Mutational analysis of a nanobody designed against a Fluviicola DUF3606 protein

The target was a DUF3606 domain-containing protein from Fluviicola: MIHDQINKPRVDIHSKTNISYWSSELKCSEEELLYCISKVGSSVIAIESYLHMNKSLLQVWSTRNIAI

The starting nanobody, numbered sequentially along its chain, was: QVQLVESGGGSVQAGGSLRLSCVASGDLFHLNLRGWFRQAPGKEREGVAALMILFGERYYADSVKGRFTVSLDNAKNTVYLQMNSLKPEDTALYYCAAIALPFGDDRIEGMTFYWGQGTQVTVSA

In silico complex, binder last:
Amino acid sequence: MIHDQINKPRVDIHSKTNISYWSSELKCSEEELLYCISKVGSSVIAIESYLHMNKSLLQVWSTRNIAI
Amino acid sequence: QVQLVESGGGSVQAGGSLRLSCVASGDLFHLNLRGWFRQAPGKEREGVAALMILFGERYYADSVKGRFTVSLDNAKNTVYLQMNSLKPEDTALYYCAAIALPFGDDRIEGMTFYWGQGTQVTVSA
Repeated sequence: MIHDQINKPRVDIHSKTNISYWSSELKCSEEELLYCISKVGSSVIAIESYLHMNKSLLQVWSTRNIAI
Repeated sequence: QVQLVESGGGSVQAGGSLRLSCVASGDLFHLNLRGWFRQAPGKEREGVAALMILFGERYYADSVKGRFTVSLDNAKNTVYLQMNSLKPEDTALYYCAAIALPFGDDRIEGMTFYWGQGTQVTVSA
């Protein structure tokens, strides 16, 4: 039932096929996917948000006028 | 709460080297990026180097590329800045910094910066 949760898709960590599918869809390695899951759980929406924010963090660091 | 404590600052002649250390303690689960900023007198604080935890990517300001190296020792929760070929222009207060991305309700809830108190680096001609 891998694709039955269209409203709230989740990665099935016990399925190699599901891990391979979602790592390809989210454009990350399987190791990176499992790391994300360890931090935010298996919700695809959560993982996508985590990946997106992490990919932009270096840009934040390069800003010379960071307000704190 | 995250605490960052720097060490290793000091005075050195141009061409010399220093290694800064930054130990993190507290709730480190949500830390995503760690690194260094610096501020010279009369100038704005600028990012010097950073290490992204997830992807292992590193950032360096153009002015320090090839001379500075950021690294992480996960076992000690310590980030280092190895500074080689130091120039008088590198004189500044160096801050350890970290970015946390707290998570809840299937999303990132915000972005939190943590700062150390700073360690002085002085490079004489």

All structures and outcomes below were predicted rather than measured, and real binding may differ.

The first mutant carried Asn32Ser in the nanobody's CDR1, where asparagine had hydrogen-bonded to target Tyr50 and Asn54 and rested against Leu57. The mutation was predicted to strengthen binding, and this mutant became the working design. Serine only grazed those residues, but binder Leu101 gained contact with target Tyr50. The smaller side chain may have let neighboring loops settle differently, although several contacts elsewhere were lost.

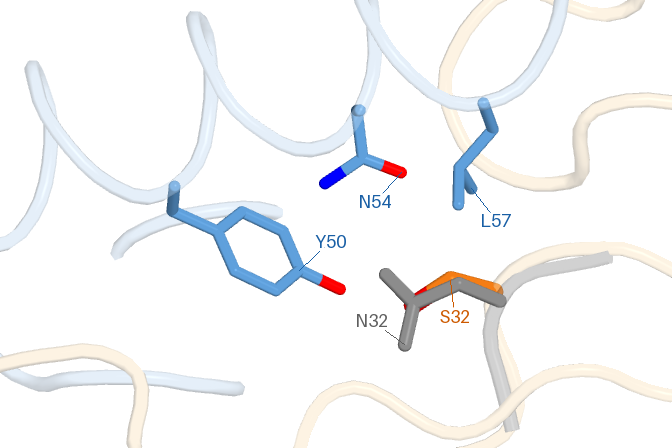
Asn32Ser beside target Tyr50, Asn54 and Leu57, with the old side chain gray, the new one orange and target residues blue. Each close-up shows one of several predicted models, with close polar atoms joined by dashes; the description keeps to bonds found in a majority of the models.

Ser32Asp changed that lightly engaged serine, while Met52Ile replaced a CDR2 residue lying against target Leu58. Predicted affinity was higher, and both were kept. Asp32 restored the hydrogen bond to target Tyr50, and Ile52 reached both Leu57 and Leu58. Either the polar bond or the broader hydrophobic contact could have been responsible.

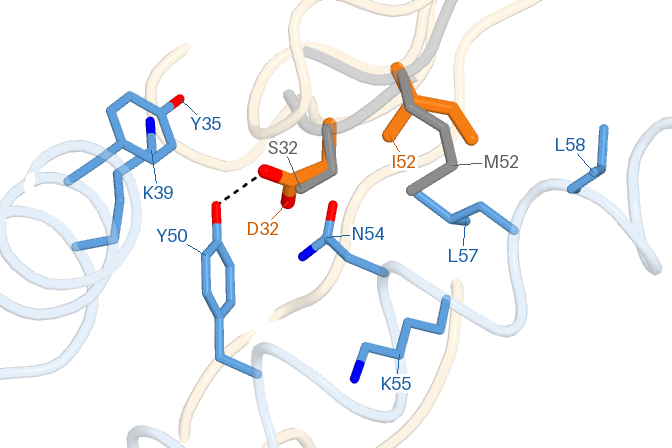
Ser32Asp and Met52Ile with target Lys39, Tyr50, Leu57 and Leu58.

His30Ser altered a CDR1 residue with no stable partner, and Ile53Gln a CDR2 residue that brushed target Tyr35. The pair was predicted to be harmless but no improvement, and was not adopted. Ser30 approached target Lys39 and Gln53 lay more fully against Tyr35, apparently without net benefit.

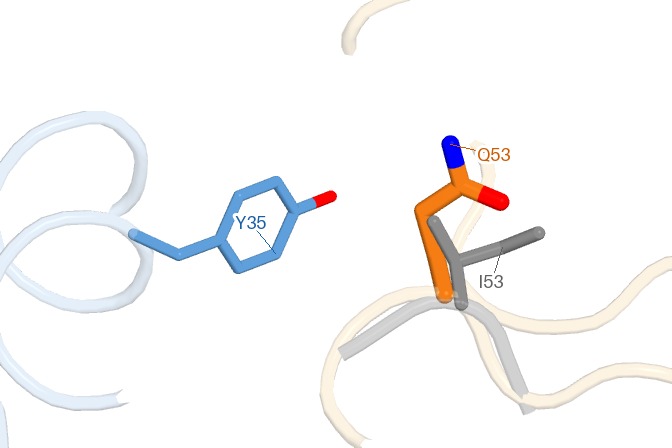
Ile53Gln beside target Tyr35.

His30Ser, at the same unengaged position, was next paired with Leu33Ala in CDR1, where leucine had contacted target Leu57. This mutant was expected to be a stronger binder and became the working design. Ser30 grazed target Lys39, Ala33 met both Leu57 and Trp61, and binder Trp36 regained a backbone hydrogen bond to target Trp61. Alanine may have allowed a closer approach to the bulky tryptophan, though its effect was not isolated.

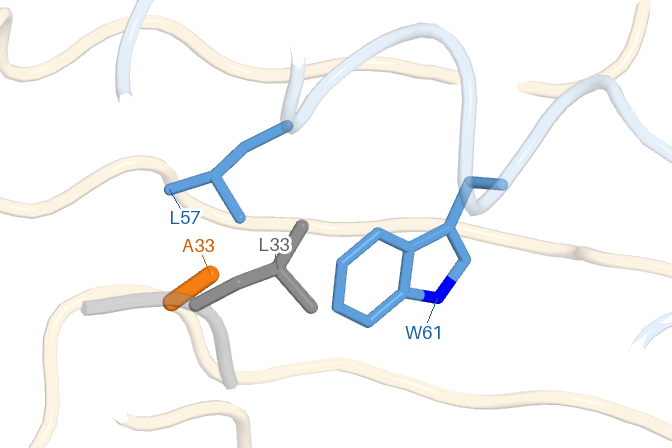
Leu33Ala with target Leu57 and Trp61.

Asp32Val replaced the aspartate, which by now formed a salt bridge with target Lys39 as well as its hydrogen bond to Tyr50. Predicted affinity was much lower, so aspartate stayed. Valine contacted target Leu57 instead, and binder Phe29 lost its hold on target Lys39. A nonpolar side chain could supply neither polar bond, which probably loosened this part of CDR1.

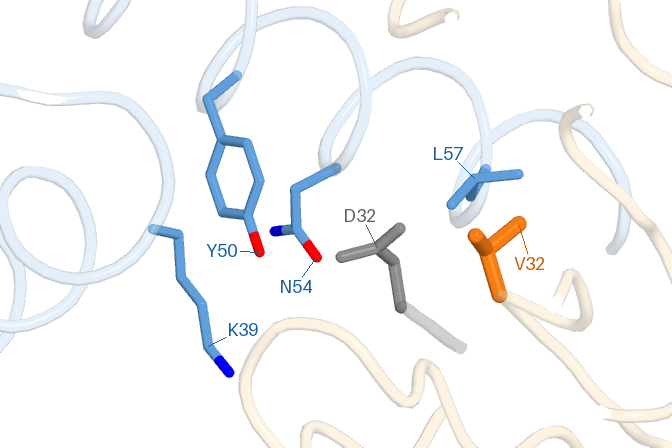
Asp32Val with target Lys39, Tyr50 and Leu57.

Another mutant combined Asp32Val with Leu54Tyr and Tyr59Gln in CDR2 and Phe103Tyr in CDR3. On the target, Asp32 had engaged Lys39 and Tyr50; Leu54 had sat among Glu32, Tyr35, Cys36, Tyr50 and Asn54; Tyr59 had met Trp61 and Ser62; and Phe103 had covered Val40 and Ala46. The set was predicted to weaken binding greatly and was discarded. The nanobody could not be placed reliably, leaving its new contacts unknown, but Asp32Val probably contributed, given its effect alone.

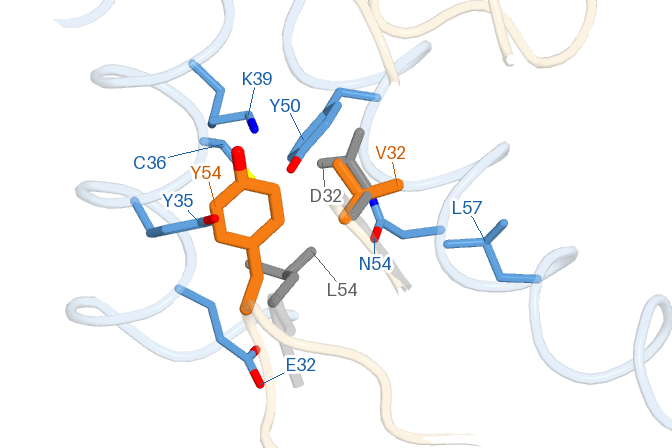
Leu54Tyr and Asp32Val laid onto the earlier design's pose, near target Tyr35, Lys39 and Tyr50.

Phe29Leu and Arg34Asn both fell in CDR1. Phe29 had lain against target Lys39 and shared a backbone hydrogen bond with it, while Arg34 had skimmed Trp61. The pair was predicted to be harmful and was dropped. Leu29 kept the hydrogen bond but lost the packing, and Asn34 remained marginal. The aromatic ring may have covered the lysine's aliphatic stem better.

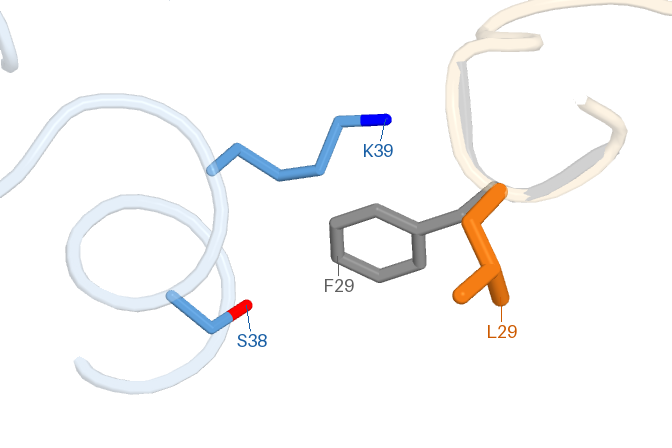
Phe29Leu with target Ser38 and Lys39.

Gly35Leu added a CDR1 side chain where glycine had just reached target Trp61, and Ile52Thr changed the residue covering Leu57 and Leu58. A far weaker binder was expected, and neither was retained. Leu35 pressed against target Trp61, but binder Ala33 and Trp36 lost their contacts with it, and Thr52 scarcely reached target Leu58. Crowding at the tryptophan and a polar group facing the leucines were both plausible causes.

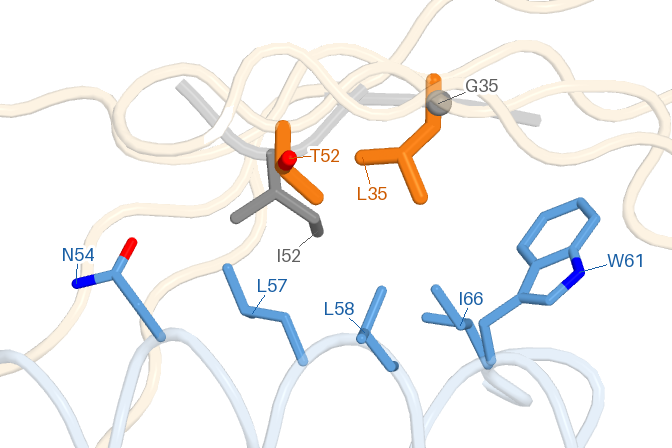
Ile52Thr and Gly35Leu with target Leu57, Leu58 and Trp61.

Ile52Leu revisited that contact with target Leu57 and Leu58, alongside Ala97Ile in CDR3, where alanine had lightly touched Trp61. Predicted affinity fell, and the working design stood. Leu52 retained both leucines and Ile97 met the tryptophan more fully, while binder Glu57 lost target Leu58. These contacts did not clearly explain the decline.

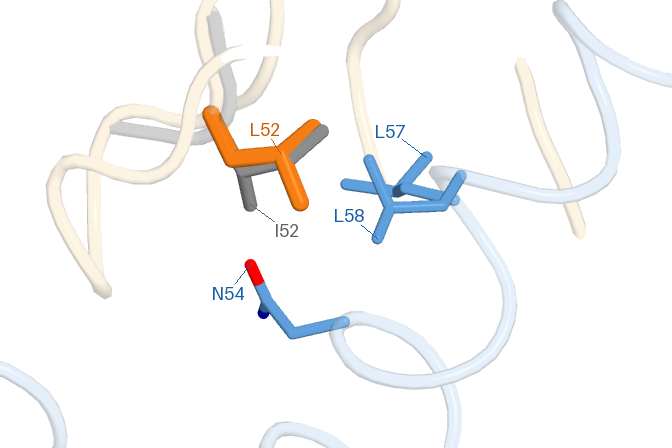
Ile52Leu with target Asn54, Leu57 and Leu58.

Ser30Ile, Leu31Met and Gly35Pro in CDR1 were combined with Asp106Gly in CDR3. The first two positions had grazed target Lys39 and the third Trp61, while Asp106 had hydrogen-bonded to target Ser43. The combination was predicted to weaken binding and was set aside. The new CDR1 residues stayed peripheral, Gly106 lost the hydrogen bond, and binder Ala33 and Trp36 again parted from target Trp61. That recurrence suggested that replacing Gly35 disturbed the fit around the tryptophan.

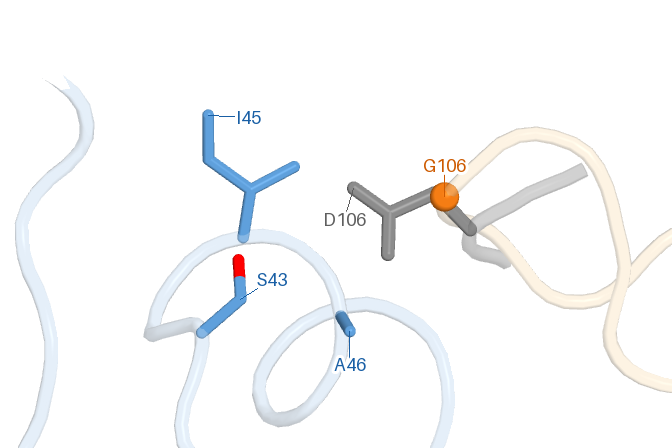
Asp106Gly with target Ser43, Ile45 and Ala46.

Leu101Tyr and Ile108Val changed CDR3. Leu101 had contacted target Tyr50, Met53, Asn54 and Leu57, and Ile108 had contacted target Ser49, Tyr50 and Met53. The pair was predicted to be very harmful and was not kept. Both new residues retained those partners, and Tyr101 added hydrogen bonds to the target backbone at Met53 and Asn54, but Val108 lost a backbone hydrogen bond to Ser49. That loss, or the cost of burying a larger, more polar ring, may have outweighed the new bonds.

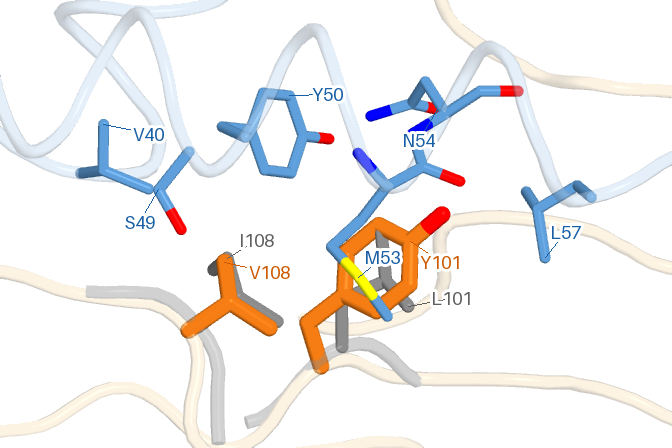
Leu101Tyr and Ile108Val with target Ser49, Tyr50, Met53 and Asn54.

Gly56Arg in CDR2 came with Pro102Ile, Phe103Val and Glu109Gly in CDR3. Of the old residues, only Phe103 had held steady contacts, with target Val40 and Ala46. Predicted affinity rose, and all four entered the working design. Arg56 formed a salt bridge with target Glu31, Val103 kept only Val40, and Ile102 and Gly109 had no lasting partners. The new charge pair was a plausible explanation, but no mutant isolated it.

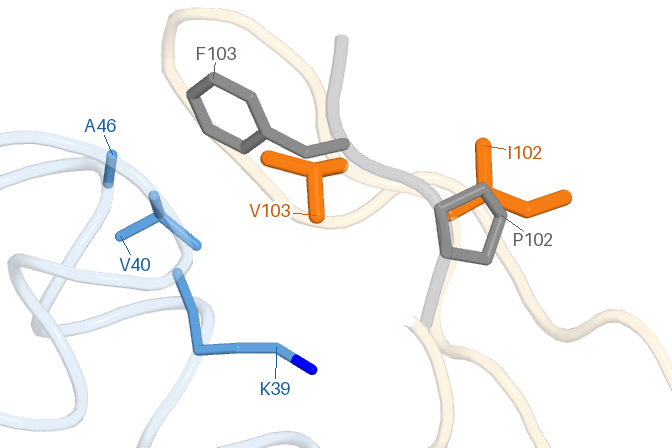
Phe103Val and Pro102Ile with target Lys39, Val40 and Ala46.

Ser30Arg, Leu31Thr, Arg56Leu and Ile99His were made together. The CDR1 pair had lain at the fringe of target Lys39, Arg56 had paired with target Glu31, and Ile99 in CDR3 had covered target Leu57 and Val60. This mutant was expected to bind much more weakly and was rejected. Arg30 and Thr31 stayed marginal, Leu56 lost the salt bridge, and His99 exchanged target Val60 for Trp61. Binder Asp32 also lost its salt bridge. Broken charge pairs and a polar ring on a hydrophobic patch may both have mattered.

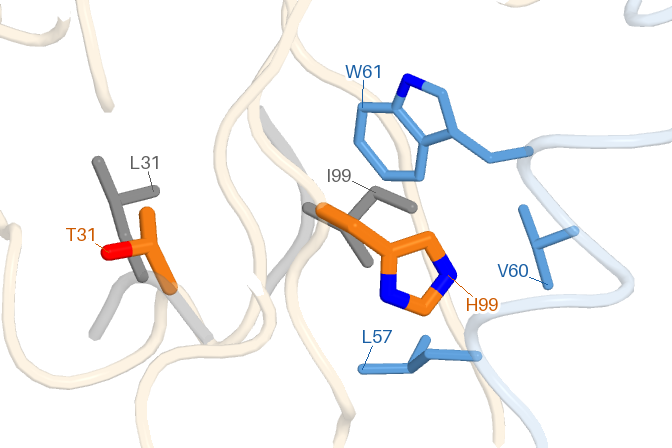
Ile99His and Leu31Thr with target Leu57, Val60 and Trp61.

Leu101Ile reshaped the side chain resting on target Tyr50, Met53 and Leu57. Predicted affinity was essentially unchanged, so leucine remained. Isoleucine kept those partners and added Asn54, suggesting that the site tolerated another aliphatic residue of the same size.

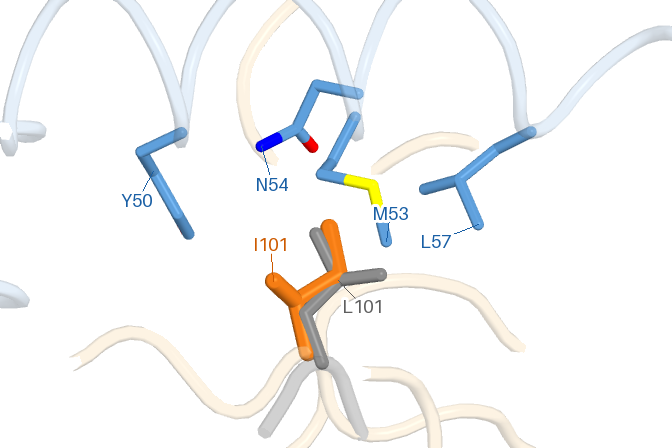
Leu101Ile with target Tyr50, Met53, Asn54 and Leu57.

The same Leu101Ile mutation was then joined by Ile53Gln, at the position brushing target Tyr35. Together they were predicted to weaken binding, and neither was adopted. Ile101 made the same contacts as it had alone and Gln53 leaned on Tyr35, but binder Phe29 and Phe55 lost target Ser38 and Leu51, respectively. Since Leu101Ile alone had been neutral, glutamine was the likelier cause.

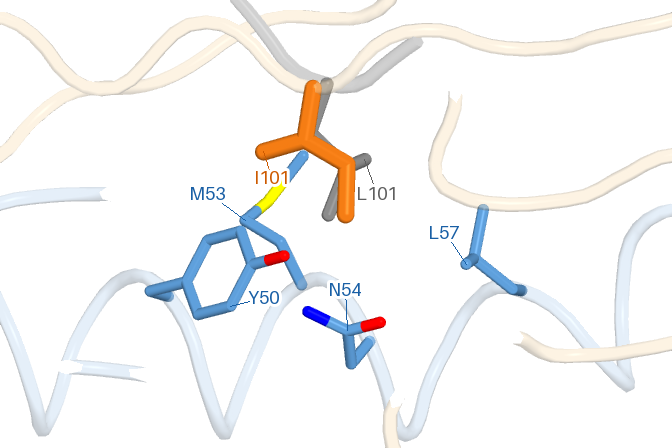
Leu101Ile in the double mutant, with target Tyr50, Met53, Asn54 and Leu57.

Arg107Glu and Phe113Ile altered CDR3 residues that had, respectively, skimmed target Ser49 and lain against Val60. The pair was predicted to be roughly neutral and was not carried forward. Glu107 remained peripheral and Ile113 only grazed target Ile66, while binder Phe37 picked up Val60, perhaps compensating for the missing ring.

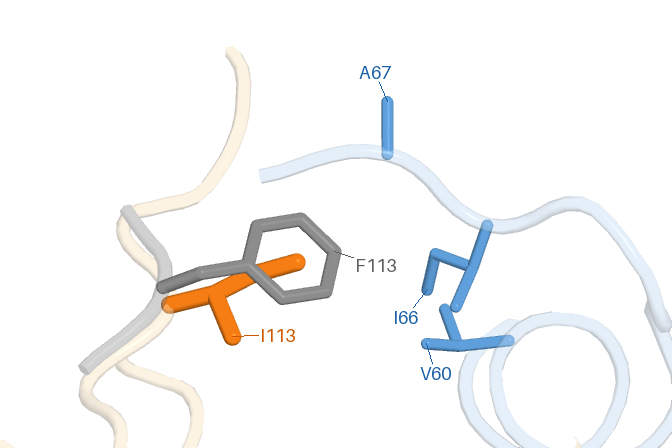
Phe113Ile with target Val60, Ile66 and Ala67.

Ile53Gln was also made alone, replacing the isoleucine at the edge of target Tyr35. Predicted affinity was lower, and isoleucine was retained. Glutamine again made fuller contact with the tyrosine, while binder Phe29 lost target Ser38. Partly burying an amide may have carried a cost that His30Ser, or the different background, had masked in the earlier neutral pair.

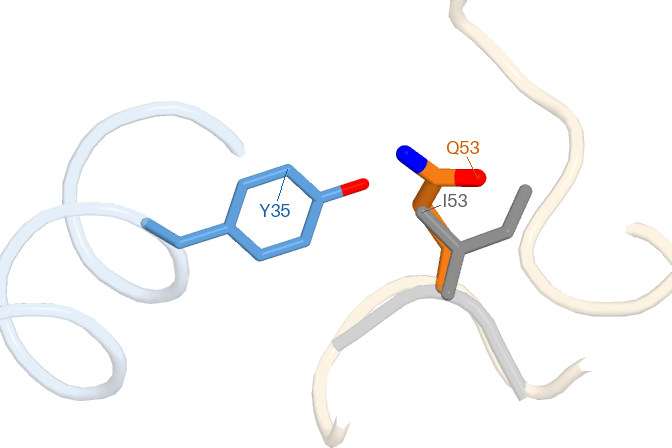
Ile53Gln as a single mutation, beside target Tyr35.

Leu31Thr, Ile53Val, Leu54Ala and Arg107Ile were combined. Leu54 had nestled among target Glu32, Tyr35, Cys36, Tyr50 and Asn54, whereas the others had made only glancing contacts with Tyr35, Lys39 or Ser49. The mutant was expected to be a much weaker binder and was discarded. Ala54 reached only target Tyr35, and the other new residues had little or no contact. Vacating the leucine's site was the likeliest cause, though it was not tested separately.

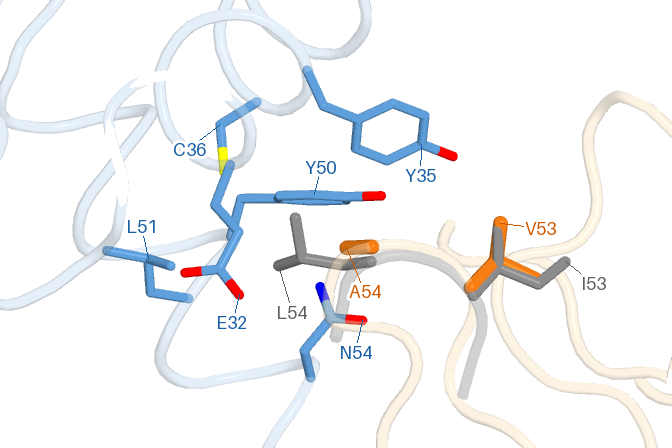
Leu54Ala and Ile53Val with target Glu32, Tyr35, Cys36, Tyr50 and Asn54.

The best design differed from the start by His30Ser, Asn32Asp, Leu33Ala, Met52Ile, Gly56Arg, Pro102Ile, Phe103Val and Glu109Gly. Its interface was modelled with confidence, and its predicted affinity was far higher than that of the starting nanobody.

Its sequence was: QVQLVESGGGSVQAGGSLRLSCVASGDLFSLDARGWFRQAPGKEREGVAALIILFRERYYADSVKGRFTVSLDNAKNTVYLQMNSLKPEDTALYYCAAIALIVGDDRIGGMTFYWGQGTQVTVSA

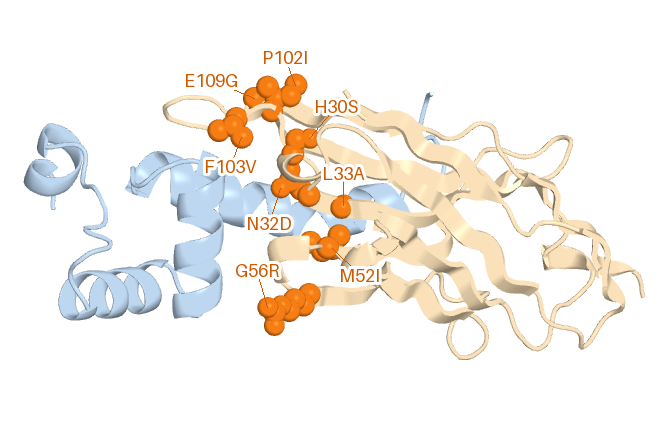
The whole final complex, with the target pale blue, the binder pale orange and side chains that differ from the start as orange spheres.

Overall, the predictions favored hydrophobic coverage of the target's helical surface from Tyr50 to Trp61, supplied by aliphatic binder residues Ile52, Ile99, Ile108, Met111 and either leucine or isoleucine at 101. Target Trp61 was best accommodated with small residues at binder positions 33, 35 and 97, alongside aromatic Phe37 and Tyr59. Binder Leu54 filled the site between target Tyr35 and Tyr50, and binder Phe29 covered target Lys39. Among polar contacts, the evidence was clearest for binder Asp32, engaging target Lys39 and Tyr50, with less direct support for binder Arg56 opposite target Glu31.

The predictions disfavored valine at binder position 32 and glutamine at 53. Less certainly, because these came in combinations, they argued against replacing Gly35, shrinking Leu54, placing polar residues at 52 or 99, and putting tyrosine at 101. Added contact alone was not a reliable sign of higher predicted affinity.